Researcher: The target is SecB from Rhodobacterales, a chaperone in bacterial protein export, and the binder is a nanobody.

Target sequence: MADNETPENDTPQKPVQPPQITNRIVAQYVRDMSFENILAQKGISGDATPDIQARVDVEARKRGGDDQFEVITKLNITSKTKEKGETLFVLEVDYAGVFQVSGVPDEQMGPYLMIECPRLVFPYIRKLVADLTREGGFQSLNLEQFDYVALYRAKLAAQMEAQKKAQENQPVN

Starting nanobody: QVQLQESGGGLVQPGGSLRLSCAASGTILNLDNMGWYRQAPGKERELVASIYSEGFILYAESVEGRFTISRDNVKNTLYLQMNSLKPEDTAMYYCRDFRYGSWGQGTQVTVSS

A model of the two together, with the target as the first chain:
């Protein structure tokens, strides 16, 4: 966010308005989705008390030409029985929003795309997951909002490790 | 007050590789909040890749998987490794510092058979 300018002189000046961030969702869509109902296909033995694990990743890329960015939430949800670890279902969703963003300082655009943008479309992902699990004959899974700051930090750590490993494998010039 | 100088451009065949360099001088910026842009003839300058304060990297859709942005804080140099080059990658490539809005003079990349 840019610093606010303070009026200082006797000359009449229009009040400085605070910077305004605008973020227009231009489009949103499922890029890819799969739901595998393992319970219905194969059954299980014993207690069906579920243990749900969710893995989430966020990716962003610049779209051509119009200050538009595609931000993709990649979600993998696996439900297994607590007792024997037998799979009940696997749900995978790649959900994208396309955002037209203005008012964000250039140096803050990366964190904004990775933290704020996926937050804006989370309610749609939550509903999609709840509907899909219900249609599969399971109790609807109502996701809690993800900690997007923590996800961003984890992605940075993973990128740093990948760069370190790539540098160790390169010939030194 | 950052001065930026690109190098490493040239003529290359489709499928080839080039590594662009952007040497930064003046106020030291830890080589973050910077990016690579390109401008093909008759087109507007477009973002290709950028790196932000905590190391987050953003790529243009058209280059994802083929280009890699990186930095060397010892040499004070930002890099763009360009692999699997295509004729549509032909452009003048520029380095930019986001905090001061500085641009380099550019380096030409030409991909032709």
């Amino acid at each position: 966010m840019a610093d606010n300018e303070t009026p200082e002189n006797d000359t009449p000046q229009k009040p400085v308005q605070p910077p305004q961030i605008t973020n227009r969702i231009v489009a949103q869509y499922v890029r890819d989705m799969s739901f595998e109902n393992i319970l219905a296909q194969k059954g299980i033995s014993g207690d069906a008390t579920p243990d749900i694990q969710a893995r989430v990743d966020v990716e962003a890329r610049k779209r051509g030409g119009d200050d538009q960015f595609e931000v993709i939430t990649k979600l993998n949800i696996t439900s297994k029985t607590k007792e024997k670890g037998e799979t009940l279902f696997v749900l995978e969703v790649d959900y994208a929003g396309v955002f037209q963003v203005s008012g964000v300082p250039d140096e803050q655009m990366g964190p904004y795309l990775m933290i704020e943008c996926p937050r804006l479309v989370f309610p749609y992902i939550r509903k999609l997951v709840a509907d899909l699990t219900r249609e599969g004959g399971f109790q609807s899974l109502n996701l809690e909002q993800f900690d997007y700051v923590a996800l961003y930090r984890a992605k940075l750590a993973a990128q740093m490790e990948a760069q370190k490993k790539a540098q160790e494998n390169q010939p030194v010039n | 007050q950052v001065q930026l100088q690109e190098s490493g451009g040239g003529l290359v065949q489709p499928g080839g590789s080039l590594r662009l360099s952007c040497a930064a001088s003046g106020t030291i910026l830890n080589l973050d909040n910077m990016g690579w842009y390109r401008q093909a003839p008759g087109k507007e300058r477009e973002l290709v890749a950028s790196i932000y304060s905590e190391g987050f990297i953003l790529y243009a859709e058209s280059v994802e998987g083929r280009f890699t942005i990186s930095r060397d804080n010892v040499k004070n140099t930002l890099y763009l490794q360009m692999n699997s080059l295509k004729p549509e990658d032909t452009a003048m490539y520029y380095c930019r510092d986001f905090r001061y809005g500085s641009w380099g003079q550019g380096t030409q990349v030409t991909v032709s058979s």

Where does the nanobody sit?

Modeller: The site spans a strand and loop at target residues 59 to 63, nearby F69 and E70, and helical stretches at 106 to 114 and 152 to 163. Both chains are numbered sequentially, without an antibody scheme. The structures and the effect of every edit come from computed predictions, not measurements.

Researcher: What does F56P do in the binder's CDR2?

Modeller: Its predicted effect is strongly negative. F56 lies against target G110, M114, Y152 and L156, whereas the mutant cannot be placed reliably. Proline removes the aromatic ring and constrains the backbone, and either could matter.

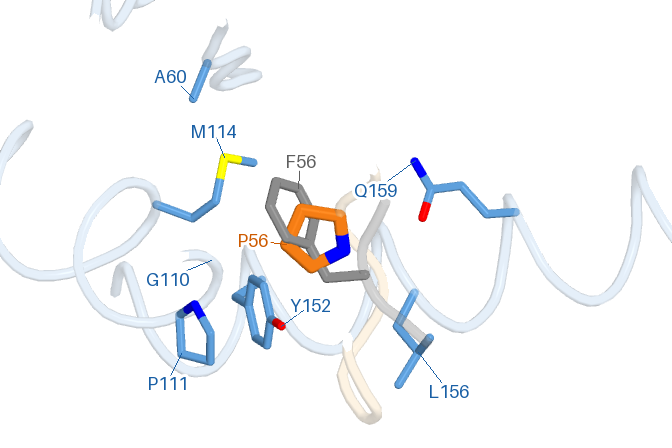
F56P is shown near target G110, M114, Y152 and L156, with the old side chain gray, the new one orange and target residues blue. These views use one predicted model apiece and draw its polar contacts as dashes; the text goes by what most predictions agree on, which may be fewer bonds.

Researcher: What about L58F in CDR2 with F98N in CDR3?

Modeller: That pair is expected to hurt badly. L58 nestles among target A60, R61, F69 and L113, and F98 rests on target D106 and E107. The mutant has no dependable binding position. A rigid ring might crowd the space that leucine fills, but the edits aren't separated.

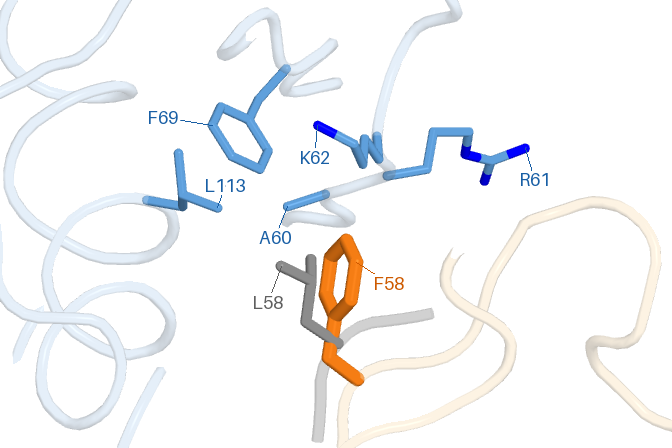
L58F is shown with target A60, R61, F69 and L113.

Researcher: And G55L in CDR2 with R96G in CDR3?

Modeller: The predicted effect is large and negative. G55 grazes target L156 and Q159, while R96 forms a salt bridge with target D106. No convincing complex remains. Losing the charge pair could explain this, as could adding bulk where the loop may need glycine's flexibility.

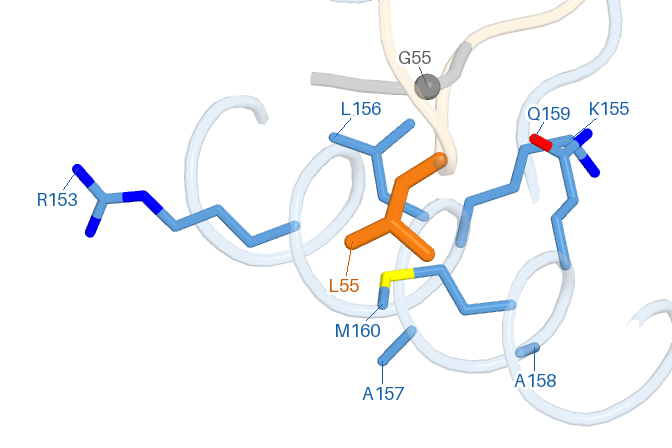
G55L is overlaid on the parent's pose near target L156 and Q159.

Researcher: How does I57L with F98L fare?

Modeller: It is expected to help, and this mutant becomes the parent sequence, the base for further edits. In CDR2, I57 only brushes target Q159 and Q163, whereas L57 makes a backbone hydrogen bond to Q159. L98 keeps the contacts with target D106 and E107, and binder F56 gains target K155. CDR2 may settle more snugly, though neither edit can take sole credit.

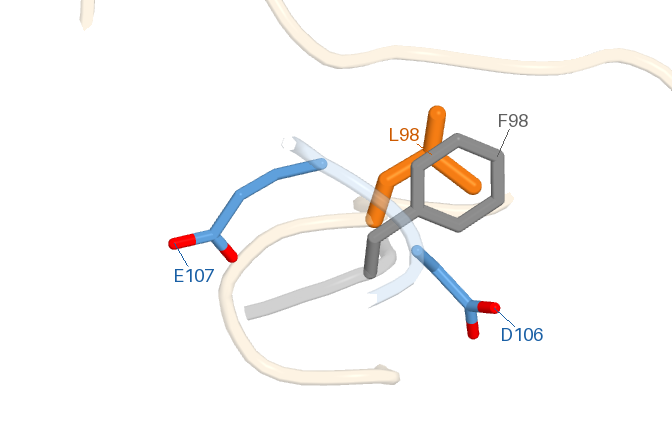
F98L is shown beside target D106 and E107.

Researcher: From there, what happens with F56N and the CDR3 edit R99N?

Modeller: They are expected to hurt greatly. F56 covers target G110, M114, Y152, K155 and L156, while R99 hardly reaches target E107. The mutant's placement is uncertain. I suspect the loss of the broad nonpolar ring, although R99N may contribute.

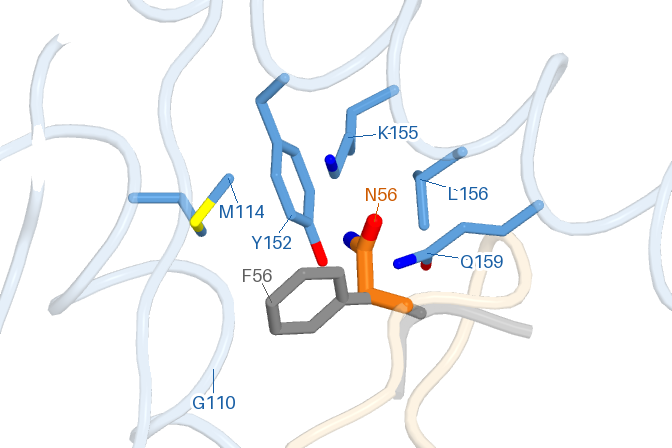
F56N is laid onto the parent's pose among target G110, M114, Y152, K155 and L156.

Researcher: What does Y52N do alone?

Modeller: Its predicted effect is sharply negative. Y52, in CDR2, lies over target E107, M109, G110 and P111, and no reliable arrangement emerges without it. Glycine leaves the helix surface open to a flat ring, and asparagine is probably too small and polar to cover that patch.

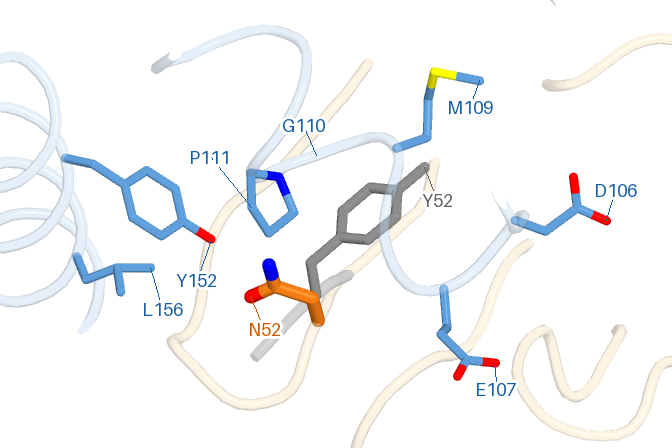
Y52N is superimposed on the parent's pose by target E107, M109, G110 and P111.

Researcher: And F56D?

Modeller: That is expected to hurt severely. The ring against target M114, Y152 and their neighbours gives way to a short acid, and the nanobody finds no settled position. Target K155 is nearby, but burying a carboxylate on this largely nonpolar patch likely costs more than any charge attraction repays.

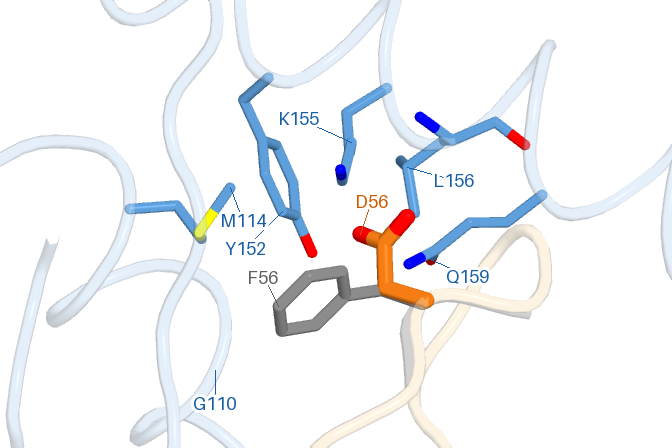
F56D is overlaid on the parent's pose near target M114, Y152 and K155.

Researcher: Suppose R96N comes with L98F.

Modeller: The predicted effect is strongly negative. R96 pairs with target D106, and L98 touches both D106 and E107, but the mutant gives no trustworthy contacts. Since the starting design accommodates F98, the lost salt bridge is the likelier cause.

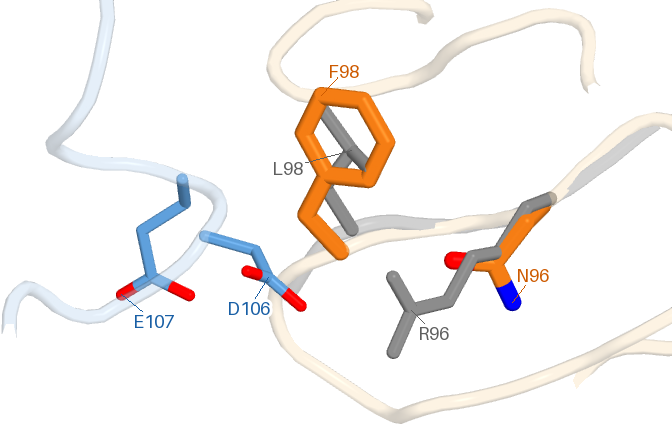
L98F and R96N are laid onto the parent's pose beside target D106 and E107.

Researcher: What about L31V in CDR1?

Modeller: The predicted effect is positive, so V31 joins the parent sequence. Neither leucine nor valine here touches the target steadily, and binder F56 loses its contact with target K155. The contacts don't explain the gain.

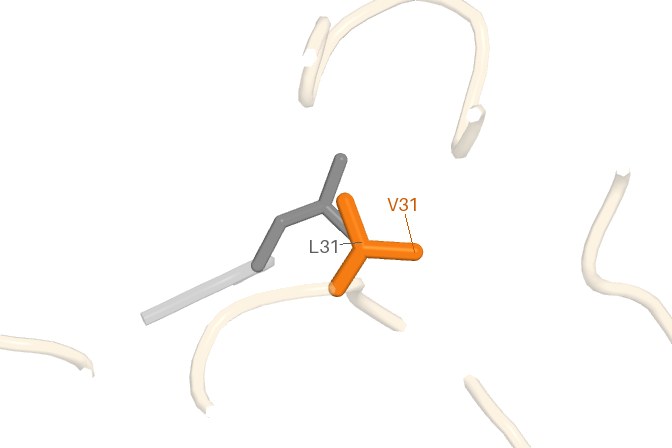
L31V is shown with no target residue close enough to draw.

Researcher: How about Y52N together with L57R?

Modeller: This mutant is expected to fare far worse. In the parent sequence, Y52 covers target E107 and M109 through P111, while L57 now only skims target Q159. No credible complex is predicted. Y52N is already damaging alone, so this says little about arginine at 57, except that it offers no rescue.

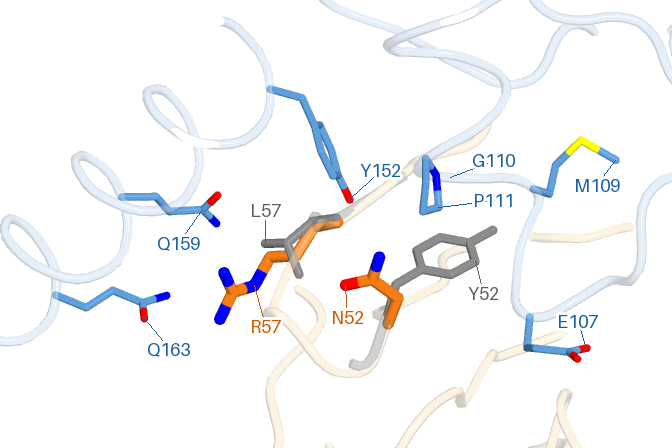
Y52N and L57R are overlaid on the parent's pose near target G110, P111 and Q159.

Researcher: And Y52E with G55I?

Modeller: They are expected to hurt a great deal. The mutant cannot be positioned with confidence. Glutamate replaces the ring over target G110 and could repel target E107. G55, which now makes a backbone hydrogen bond to target Q159, becomes a branched residue that may distort the turn. Either change might be enough.

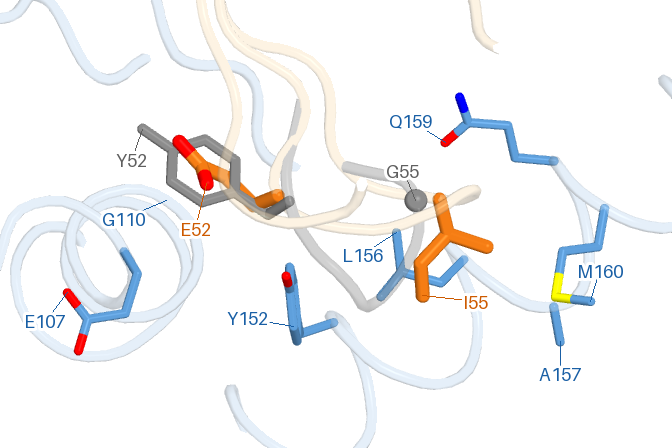
Y52E and G55I are superimposed on the parent's pose near target E107, G110 and Q159.

Researcher: What comes of combining Y52K, F56Y and L98M?

Modeller: A large negative effect is predicted. Y52 and F56 flank target G110, with F56 also on target M114 and Y152, and L98 meets target D106 and E107. The mutant has no clear placement. Flexible lysine is probably a poor substitute for the ring at 52, in line with the other replacements there, but the edits can't be judged individually.

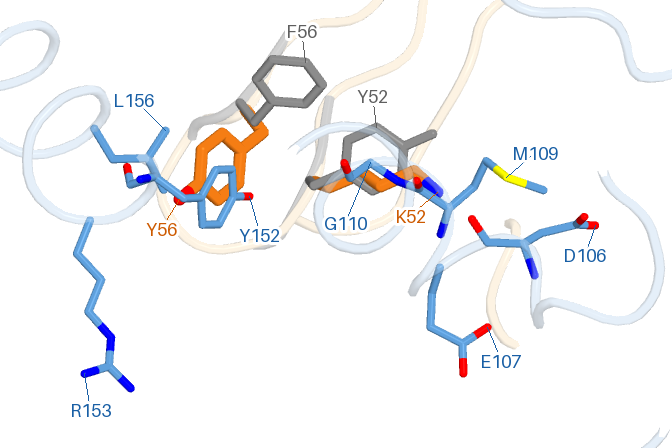
F56Y and Y52K are laid onto the parent's pose by target E107, G110 and Y152.

Researcher: What about F56S with L58Q?

Modeller: That combination is expected to hurt heavily. F56 sits on the target's helices, and L58 reaches between target strand residues A60, R61 and F69 and helical L113. With both made polar, no dependable pose appears, plausibly because neighbouring patches lose their hydrophobic cover together.

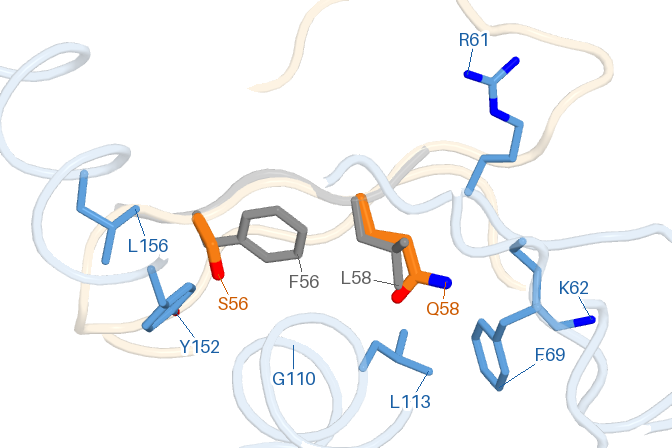
L58Q and F56S are overlaid on the parent's pose near target F69, G110, L113 and Y152.

Researcher: In CDR3, what do L98P and R99Y do?

Modeller: Their predicted effect is very negative. L98 leans on target D106 and E107, and R99 just grazes E107, while the mutant's contacts are unresolved. Proline may bend the loop unfavourably, and tyrosine removes a positive charge beside an acidic patch.

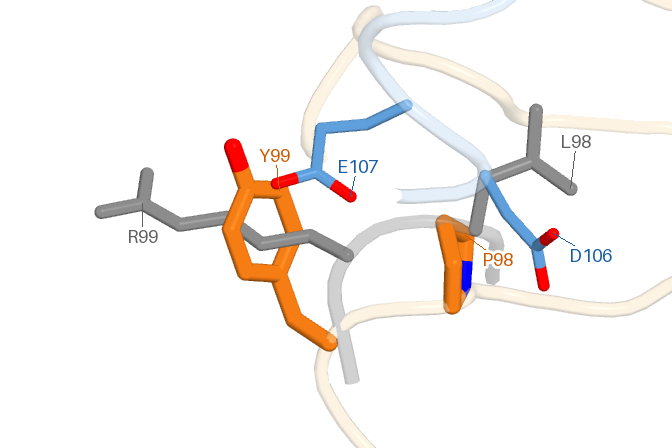
L98P and R99Y are superimposed on the parent's pose beside target D106 and E107.

Researcher: What does Y52N alone do now that V31 is present?

Modeller: Again it is expected to hurt badly. The ring over target E107, M109, G110 and P111 is gone, and so is any reliable placement. The apparent need for it persists in this background.

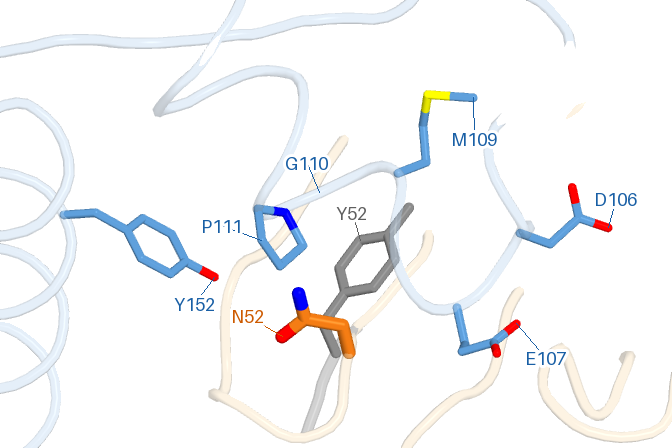
Y52N is laid onto the parent's pose near target E107, M109, G110 and P111.

Researcher: How do I28G and L29A in CDR1 fare with R99K?

Modeller: They are expected to help, and all three enter the parent sequence. Positions 28 and 29 have no steady target contact before or after. K99, however, rests against target E107, which R99 scarcely reaches. Lysine keeps the positive charge and may fit better there, though an indirect benefit from trimming CDR1 is also possible.

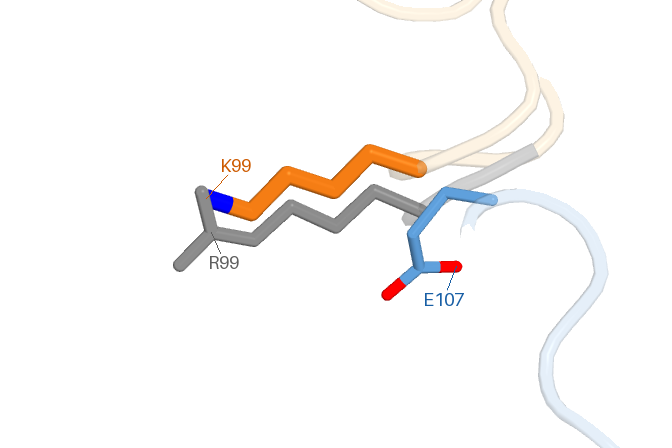
R99K is shown next to target E107.

Researcher: And F56N alone on this parent sequence?

Modeller: The predicted effect is negative, so F56 stays. Phenylalanine here contacts target G110, M114, Y152, K155 and L156, whereas asparagine retains only Y152. The nanobody can still be placed, and the shrunken footprint suggests that it takes a large ring to span the two helices.

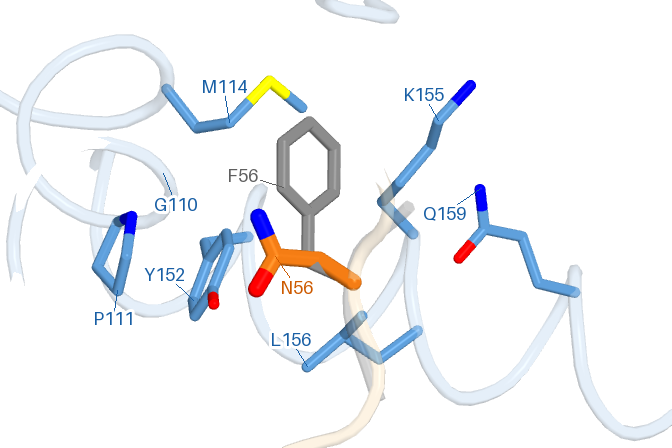
F56N is shown among target G110, M114, Y152, K155 and L156.

Researcher: What about F56Y with L98N?

Modeller: The predicted effect is positive, and both edits are kept. Y56 holds on to target G110, M114, Y152 and K155, though not L156. N98 still meets target D106 and E107, and binder N33 in CDR1 gains a hydrogen bond to the backbone of E107. Tyrosine preserves the ring, and asparagine may suit the polar surface, but their contributions aren't separable. Both also occur in earlier unfavourable mutants, which points suspicion toward partner edits such as Y52K and L58F, although the backgrounds differ.

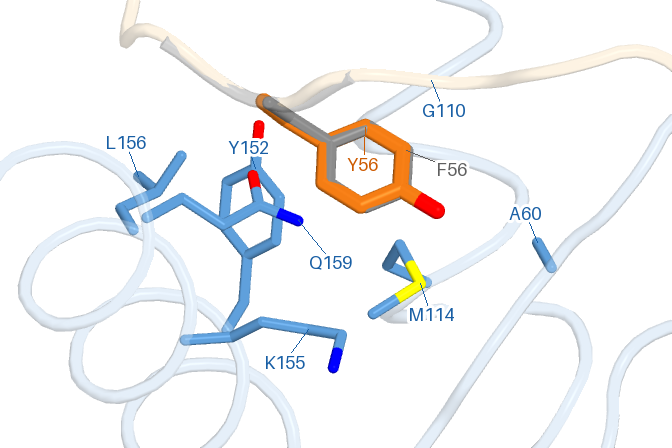
F56Y is shown with target G110, M114, Y152 and K155.

Researcher: Which design comes out best overall?

Modeller: That last mutant, whose interface is confidently modelled and predicted to be far better than the starting one. It carries I28G, L29A, L31V, F56Y, I57L, F98N and R99K.

Final nanobody: QVQLQESGGGLVQPGGSLRLSCAASGTGANVDNMGWYRQAPGKERELVASIYSEGYLLYAESVEGRFTISRDNVKNTLYLQMNSLKPEDTAMYYCRDNKYGSWGQGTQVTVSS

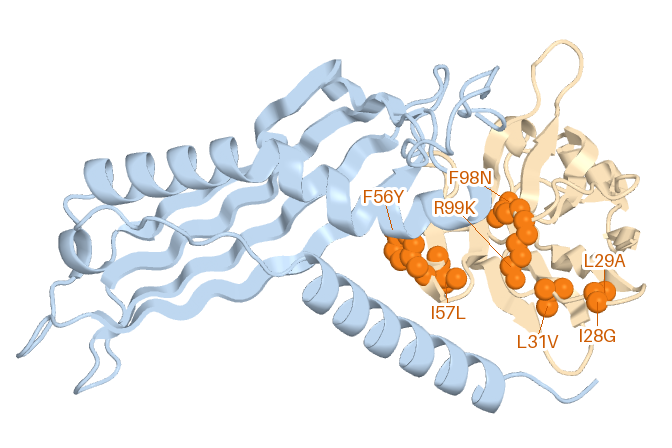
The whole final complex is shown with the target pale blue, the binder pale orange and the side chains that differ from the start as orange spheres.

Researcher: So what does this target want from a binder?

Modeller: The predictions favor an aromatic and hydrophobic core in CDR2. That means tyrosine at 52 over target G110 and P111, phenylalanine or tyrosine at 56 against target M114 and Y152, and leucine at 58 beside target F69 and L113. Single edits support the first two, while the case for L58 rests on combined edits.

At the target's acidic D106 and E107, they favor binder R96 for its salt bridge and a positive residue at 99, with lysine in the best design. Position 98 is more permissive, accommodating phenylalanine, leucine or asparagine. Smaller CDR1 side chains at 28, 29 and 31 accompany gains without steady target contact.

The modelled interface also includes backbone hydrogen bonds from binder Y59 and E61 to target K62, salt bridges from binder E61 and E64 to target R63 and R61 respectively, and a hydrogen bond from binder E54 to target Y152. No edit tests these.

The predictions argue against small or charged replacements for the rings at 52 and 56, and against proline at 56. Less certainly, they disfavor bulk at 55, phenylalanine or glutamine at 58, proline at 98 and the loss of R96.